# Substitutions in a minibinder against tRNA-specific adenosine deaminase

The target was tRNA-specific adenosine deaminase from Actinomycetes.

Target sequence: MASSTRMPQTLVVTEPTPTLYDAWMGEAIEQAQLALSTRDVPVGAVILDSGGGVLGVGPNRRVADVDPLAHAEIVAIRSAATTLGHYRLDGCTLVVTLEPCLMCAGAIMQSRIAHIVFGAWDAKAGACGSAWDVIHDNSSPHRLTAVGGVREQECAAMLTEFFRARRRSRTAE

Starting minibinder: MIEGEYEVEGERFHFRLDGDTIYAYVLRGDREELIYVIPYELAARRMPRRPTALDRALAAFVEELRR

The predicted pose of the binder on its target:
């Protein structure tokens, strides 16, 4: 005898694993710091296989590569695809310091990535719940899992400091 | 910890508030799958232009929390 209004005490619940995501975010944060060396916005991403092995890494490289599409997520996806020798990233987790924008959310879905983990929310351009939610906007029962807010303050502070320093540099000129 | 279940557009959702964070699950038969983790403050401020079934269920949960 089951009821759709029954308390979910008997449900099998996949508990969040905050410690694992925190450690993985550390990897993405390292990539974000590398972006600073090329004066790119400090966003970093890593892609992990189902066992937690790093398949791809990517700092933001829009400035470094003169490529308007080279967001951290795109760089990391290409890195992982090269490592695997094929274009599908089934079962992989993408970890990124900033909520994916519309472009990157689409790339993540096209790559068949199963999970995203992100740090800071992006109120202006985020496509995973902030400005839009395109990752849950399909009728498929196999939704992409999104976990946001992992080490959020740390990830947000990197961006805030980058833009503040950039404004000071421009003013001094 | 506060919980709630909602059915919207034929989909069943389970939400849990733990600290400042909402955990959202979709129910598939006897299983549930985590699909979204979002800070309460963001969930409470969201104004999606084209709300999904998840958005509507989440809004209902947030409204229940305000009571």
């Amino acid at each position: 005898m089951a009821s759709s209004t029954r308390m979910p005490q008997t449900l099998v619940v996949t508990e969040p694993t905050p410690t694992l995501y925190d450690a993985w975010m550390g990897e993405a944060i390292e990539q974000a710091q590398l972006a600073l060396s090329t004066r790119d916005v400090p966003v970093g991403a890593v892609i992990l296989d189902s066992g937690g092995g790093v398949l791809g890494v990517g700092p933001n490289r829009r400035v470094a590569d003169v490529d308007p599409l080279a967001h951290a997520e795109i760089v990391a996806i290409r890195s992982a695809a090269t490592t695997l020798g094929h274009y599908r990233l089934d079962g992989c987790t993408l970890v990124v310091t900033l909520e994916p924008c519309l472009m990157c959310a689409g790339a993540i879905m096209q790559s068949r990535i199963a999970h995203i983990v992100f740090g800071a929310w992006d109120a202006k351009a985020g496509a995973c719940g902030s400005a839009w939610d395109v990752i849950h906007d399909n009728s498929s029962p196999h939704r992409l899992t999104a976990v946001g807010g992992v080490r959020e303050q740390e990830c947000a502070a990197m961006l805030t400091e980058f833009f503040r320093a950039r404004r000071r540099s421009r003013t001094a000129e | 910890m506060i919980e709630g279940e909602y059915e919207v557009e034929g989909e069943r959702f389970h939400f849990r508030l733990d600290g400042d964070t909402i955990y959202a699950y979709v129910l598939r038969g006897d299983r549930e799958e985590l699909i979204y983790v979002i800070p309460y403050e963001l969930a409470a401020r969201r104004m999606p232009r084209r709300p999904t079934a998840l958005d509507r269920a989440l809004a209902a949960f947030v409204e229940e929390l305000r009571r």

Every structure and binding outcome here was predicted by computer, and none was measured in an experiment.

1. The first variant combined Y36L and V37I in the binder's fourth strand. Tyr36 had rested against target Trp121, Cys128, His136 and Ala146 and hydrogen-bonded to the Cys128 backbone. Val37 had touched target Val147 and paired backbones with Ala146 and Gly148. The prediction: a worse binder than the starting design, which remained the incumbent. No reliable pose emerged. Leucine lacks tyrosine's ring and hydroxyl, a plausible cost, though V37I may have contributed.

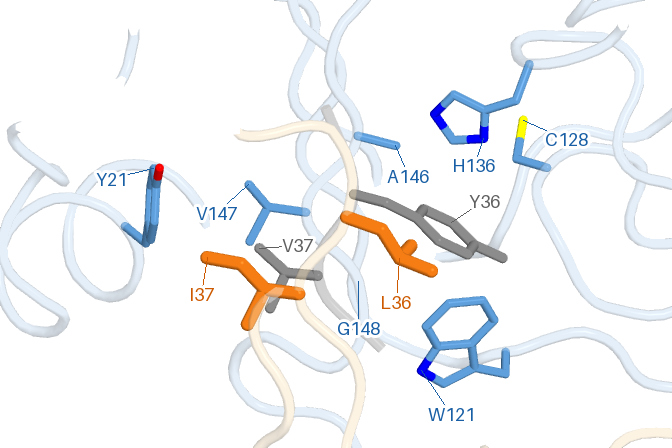
Y36L and V37I, with old side chains in gray, new ones in orange, and target residues including Trp121, His136 and Val147 in blue. Dashes in these pictures mark polar contacts in a single prediction; the text goes by what most predictions agree on, which may be fewer bonds.

2. The binder was altered by E11R, Y36S and T52N. Besides Tyr36, this replaced Glu11, salt-bridged to target Arg143, and Thr52, a loop residue against target Asp137. Its predicted grip loosened, and it could not be placed with confidence. Serine probably left the tyrosine's space unfilled, while Arg11 may have repelled target Arg143.

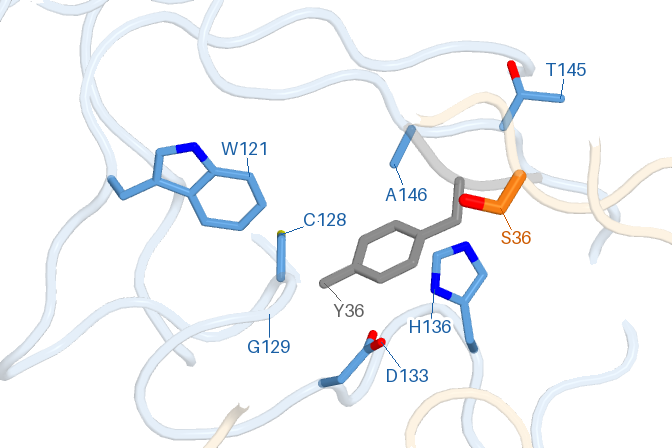
Y36S among target residues including Trp121, Cys128 and His136.

3. H14Y changed a second-strand residue with no steady target contact, while Y36Q replaced the ring lying against target Trp121 and His136. In the model, the pair appeared to compromise binding, and the bound arrangement was uncertain. Glutamine can form hydrogen bonds, but presumably could not supply the broad face of an aromatic ring.

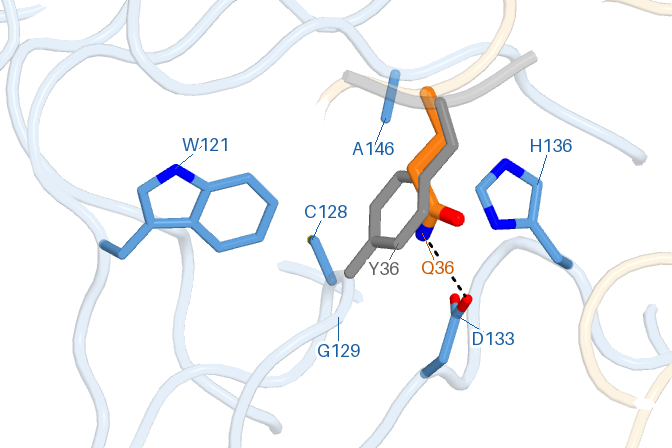
Y36Q with target Trp121, Cys128, His136 and Ala146.

4. Next came R28H, E32Q and L34N. Binder Arg28 had sat near the like charge of target Arg143, Glu32 had touched target Val13, and Leu34 had met target Pro16 while making a backbone hydrogen bond to Thr145. With these in place, the binder was predicted to underperform the incumbent. It found no dependable pose. Any relief of repulsion may have been outweighed by putting asparagine, polar and a poor strand former, in the fourth strand.

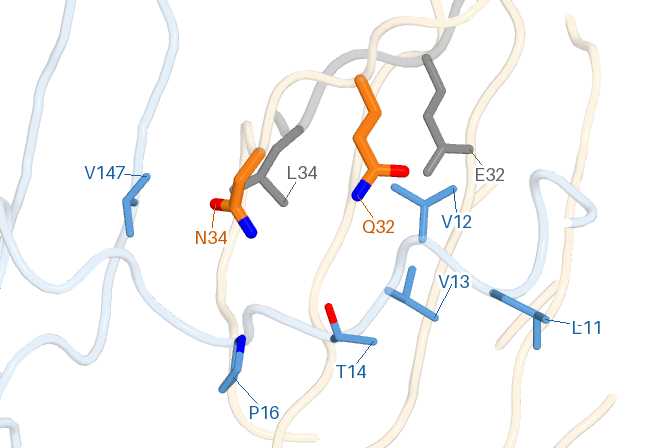
L34N and E32Q near target Val13, Pro16 and Val147.

5. E3V replaced a first-strand residue without a lasting target contact, and P39W replaced a proline that lay against target Trp121. The variant's computed affinity came out behind the incumbent's. No trustworthy structure was available to explain why, although tryptophan may have been too bulky for the proline's place.

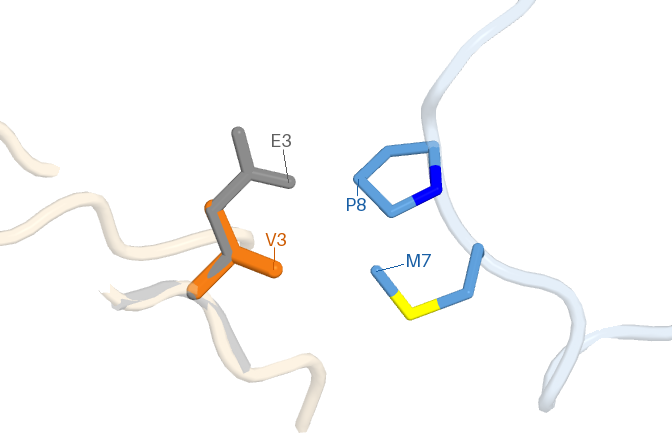
E3V near target Met7 and Pro8, with the variant laid onto the earlier design's pose.

6. I38V and L42M changed residues in the binder's fourth strand and first helix, both touching target Trp121. The prediction: a far better binder, which became the incumbent. Both new side chains still met Trp121, but the pose shifted. Binder Leu34 now rested on target Thr145, Pro48 reached target Trp132, and Arg49 formed a backbone hydrogen bond with target Ala131. A smaller valine and a flexible methionine may together have let the binder settle so that its loop could engage.

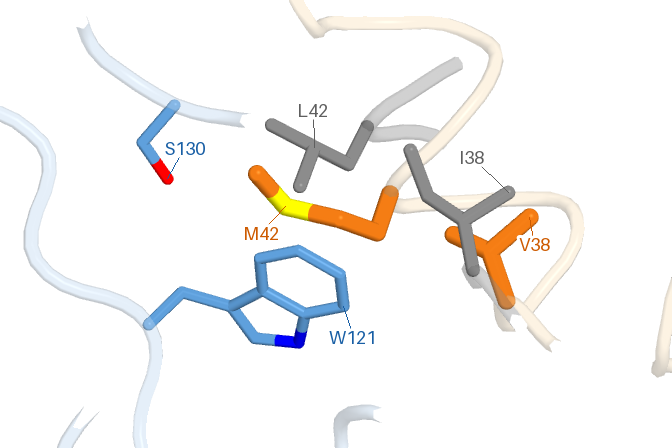
L42M and I38V beside target Trp121 and Ser130.

7. The fourth strand received E33Y and Y36V. Glu33 had no regular partner on the target, whereas Tyr36 still touched target Trp121, His136 and Ala146 and bonded to the Cys128 backbone. The binder's modelled grip loosened greatly, and no convincing pose remained. Valine suits a strand, so the loss suggested that position 36 also needed tyrosine's reach, though E33Y was not tested alone.

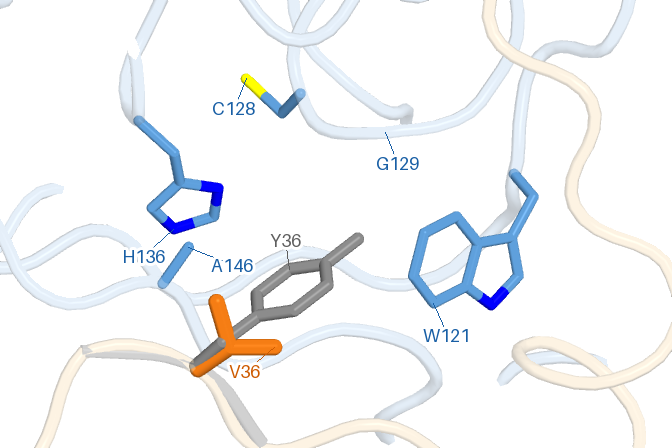
Y36V laid onto the earlier design's pose, with target Trp121, Cys128 and His136.

8. R49Q and R50E altered the loop between the binder's helices. Arg49 had paired its backbone with target Ala131 and leaned on Ala131 and Trp132, while Arg50 had no steady contact. In the calculation, the substitutions appeared roughly neutral, and they were not carried forward. Gln49 kept the backbone bond and the Trp132 contact, and binder Arg46 gained a contact with target Ser130. This part of the loop seemed to depend more on its backbone than on positive charge.

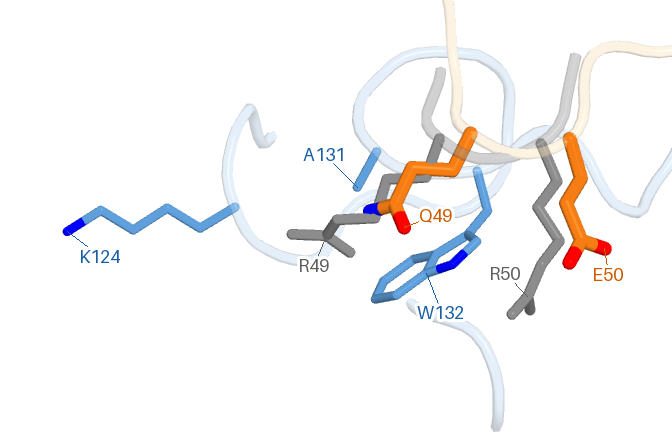
R49Q and R50E with target Lys124, Ala131 and Trp132.

9. V38I restored isoleucine where valine had touched target Trp121, and R49K replaced the arginine lying against target Ala131 and Trp132. With both in place, the binder was predicted to outbind the incumbent, and succeeded it. Both positions kept their contacts, while binder Arg45 gained a salt bridge to target Glu152. That bridge may have helped, but neither substitution could be credited alone. Since Val38 proved dispensable, Met42 looked the likelier source of the sixth variant's gain.

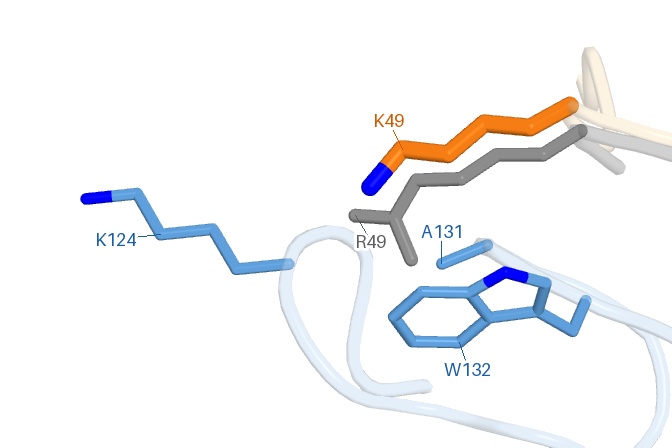
R49K beside target Lys124, Ala131 and Trp132.

10. This variant carried E11L, I38R and P39A. Binder Glu11 had formed a salt bridge with target Arg143, Ile38 had sat against target Trp121, and Pro39 had only grazed target Trp121, Gly148 and Gly149. Predicted affinity came out far behind the incumbent's, with no reliable placement of the binder. Leucine could not keep the salt bridge, and arginine brought charge to a hydrophobic contact, so either could have hurt.

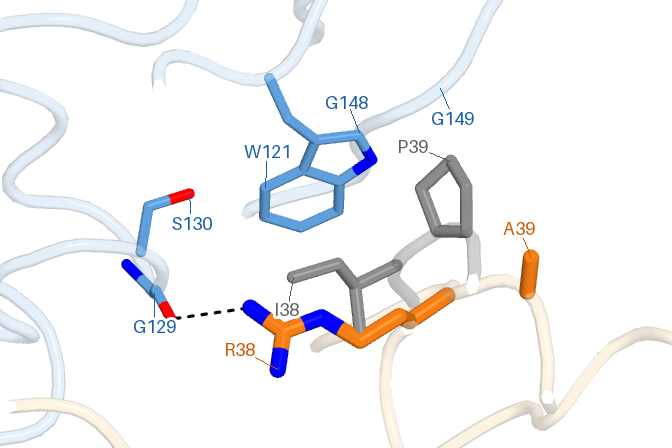
I38R and P39A near target Trp121, Gly148 and Gly149.

11. L34R and P39D put charges into the fourth strand. Leu34 had touched target Glu15 and Thr145, with a backbone hydrogen bond to the latter, and Pro39 had lightly brushed the target around Trp121. The computed result: a far worse binder. The pose shifted, and Arg34 hydrogen-bonded to target Tyr21 in place of the leucine's contacts, while Asp39 lay near target Glu152. Losing the Thr145 bond and bringing negative charges together probably both counted against it.

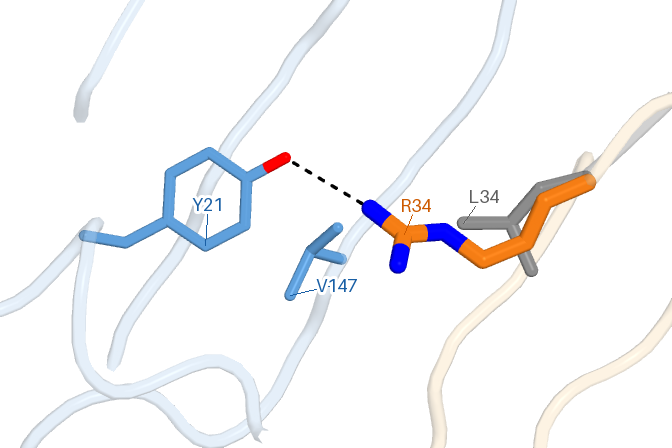
L34R with target Tyr21 and Val147, the old binder laid onto the new pose.

12. The binder took on D30K, I38H and M42L. Asp30, in a loop, had no stable target contact, but Ile38 and Met42 both lay against target Trp121, and Met42 also reached Ser130. The expected grip weakened sharply, and the pose became uncertain. Leucine had been compatible with a bound pose in the starting design, which cast suspicion on the more polar His38, although giving up methionine may also have been costly.

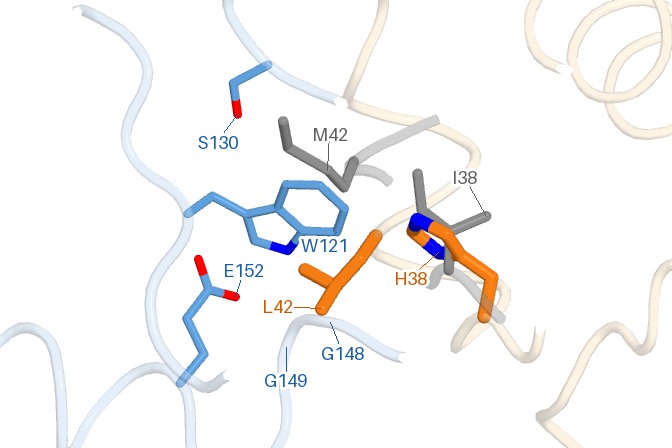
M42L and I38H with target residues including Trp121, Ser130 and Glu152.

13. Y36F removed the hydroxyl from the tyrosine that bonded to the target's Cys128 backbone and touched His136 and Ala146. M42R replaced the methionine against target Trp121 and Ser130. According to the model, the pair appeared to compromise binding. Phe36 rested on target Trp121, His136 and Ala146 without the hydrogen bond. Arg42 kept the Trp121 contact and formed a salt bridge with target Glu152, but binder Arg45 lost its own bridge there, and Asp55 lost contact with target Asp133. The new bridge thus seemed a mere exchange, leaving the other losses uncompensated.

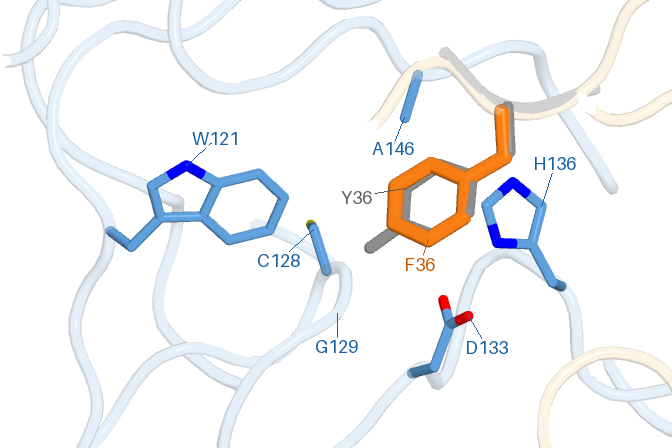
Y36F among target Trp121, Cys128, His136 and Ala146.

14. Y6V, R28V and I35V placed valines in the binder's first, third and fourth strands. Tyr6 and Arg28 had no steady target contacts in the incumbent. Ile35 had touched target His136 and Arg143 and made backbone hydrogen bonds to His136 and Ala146. With the valines in place, the binder was predicted to outbind the incumbent, and all three were kept. Val35 retained the backbone bonds and the Arg143 contact but no longer leaned on His136. Binder Val26 now met target Arg143, while Lys49 stopped resting on target Ala131. Valine's preference for strands may have helped, but the contacts alone did not clearly explain the gain.

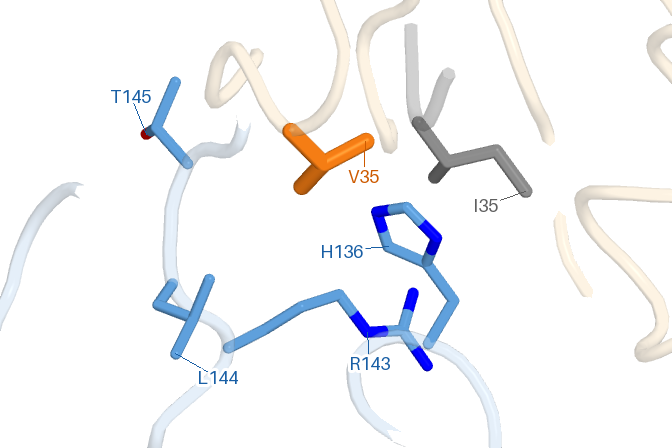
I35V beside target His136, Arg143, Leu144 and Thr145.

15. L34K was paired with Y36V. Binder Leu34 had touched and backbone-bonded to target Thr145, and Tyr36 had engaged target Cys128, His136 and Ala146. Set against the incumbent, modelled affinity came out far behind, and no credible complex formed. This echoed the earlier Y36V variant, pointing again to the missing tyrosine, though a positive charge at position 34 had also accompanied a large loss before.

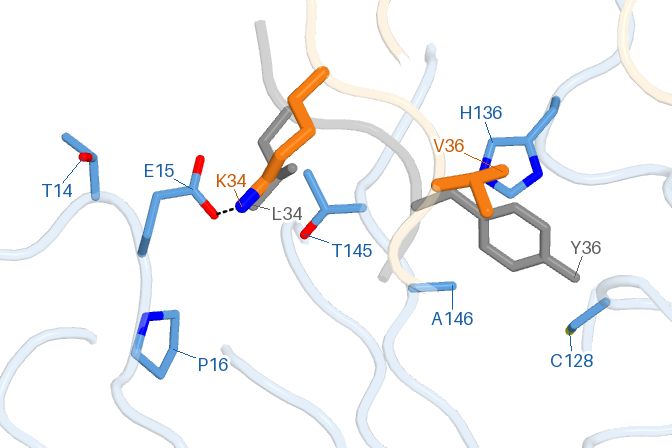
L34K and Y36V with target residues including Cys128, His136, Thr145 and Ala146.

16. R16A, E32D and K49H came together. Binder Arg16 had been salt-bridged to target Glu15, Glu32 had skimmed target Pro8, and Lys49 had touched target Trp132 and paired backbones with Ala131. The prediction: a worse binder. Neither Ala16 nor Asp32 held a steady contact, whereas His49 kept the lysine's contacts and also rested on Ala131. The lost salt bridge was the likeliest cause, though it was not isolated.

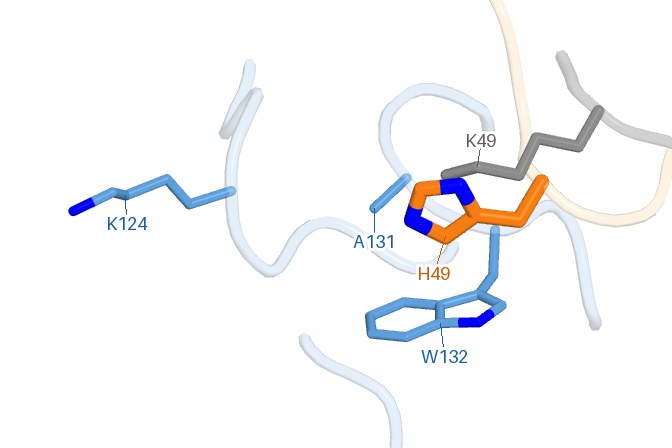
K49H with target Lys124, Ala131 and Trp132.

The best design overall was the fourteenth variant, which differed from the start by Y6V, R28V, I35V, L42M and R49K. It was predicted to bind far better than the starting design, with a confidently modelled interface.

Final sequence: MIEGEVEVEGERFHFRLDGDTIYAYVLVGDREELVYVIPYEMAARRMPKRPTALDRALAAFVEELRR

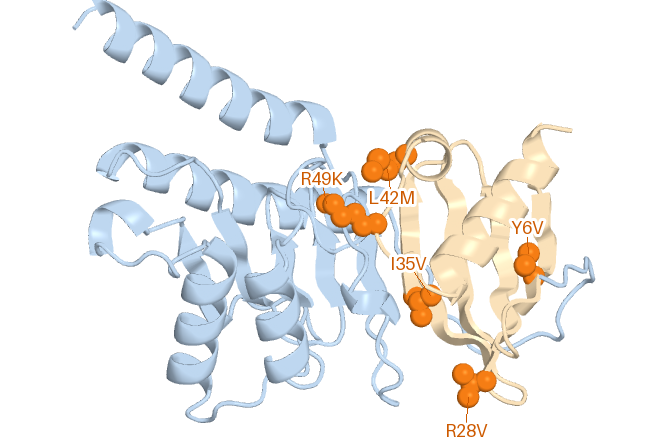
The whole final complex, with the target pale blue, the binder pale orange, and side chains that differ from the start as orange spheres.

The predictions favored a binder whose fourth strand, at positions 34 to 37, hydrogen-bonded through its backbone to target Thr145, Ala146 and Gly148. Leucine suited position 34, and valine suited 35 and 37. Position 36 appeared to want tyrosine, with a ring for target His136 and Ala146 and a hydroxyl for the Cys128 backbone. Every variant that replaced it fared worse, although each carried other substitutions too. Target Trp121 was best served by hydrophobic partners, namely isoleucine or valine at binder position 38 and methionine at 42.

Around that core, the favored design kept salt bridges from binder Glu11, Arg16 and Arg45 to target Arg143, Glu15 and Glu152, respectively. Its loop laid Pro48 against target Trp132, while position 49 held its backbone bond to target Ala131 with every side chain tried. The predictions argued against variants that gave up those salt bridges or Tyr36, put polar or charged residues at binder positions 34 or 38, or replaced Pro39.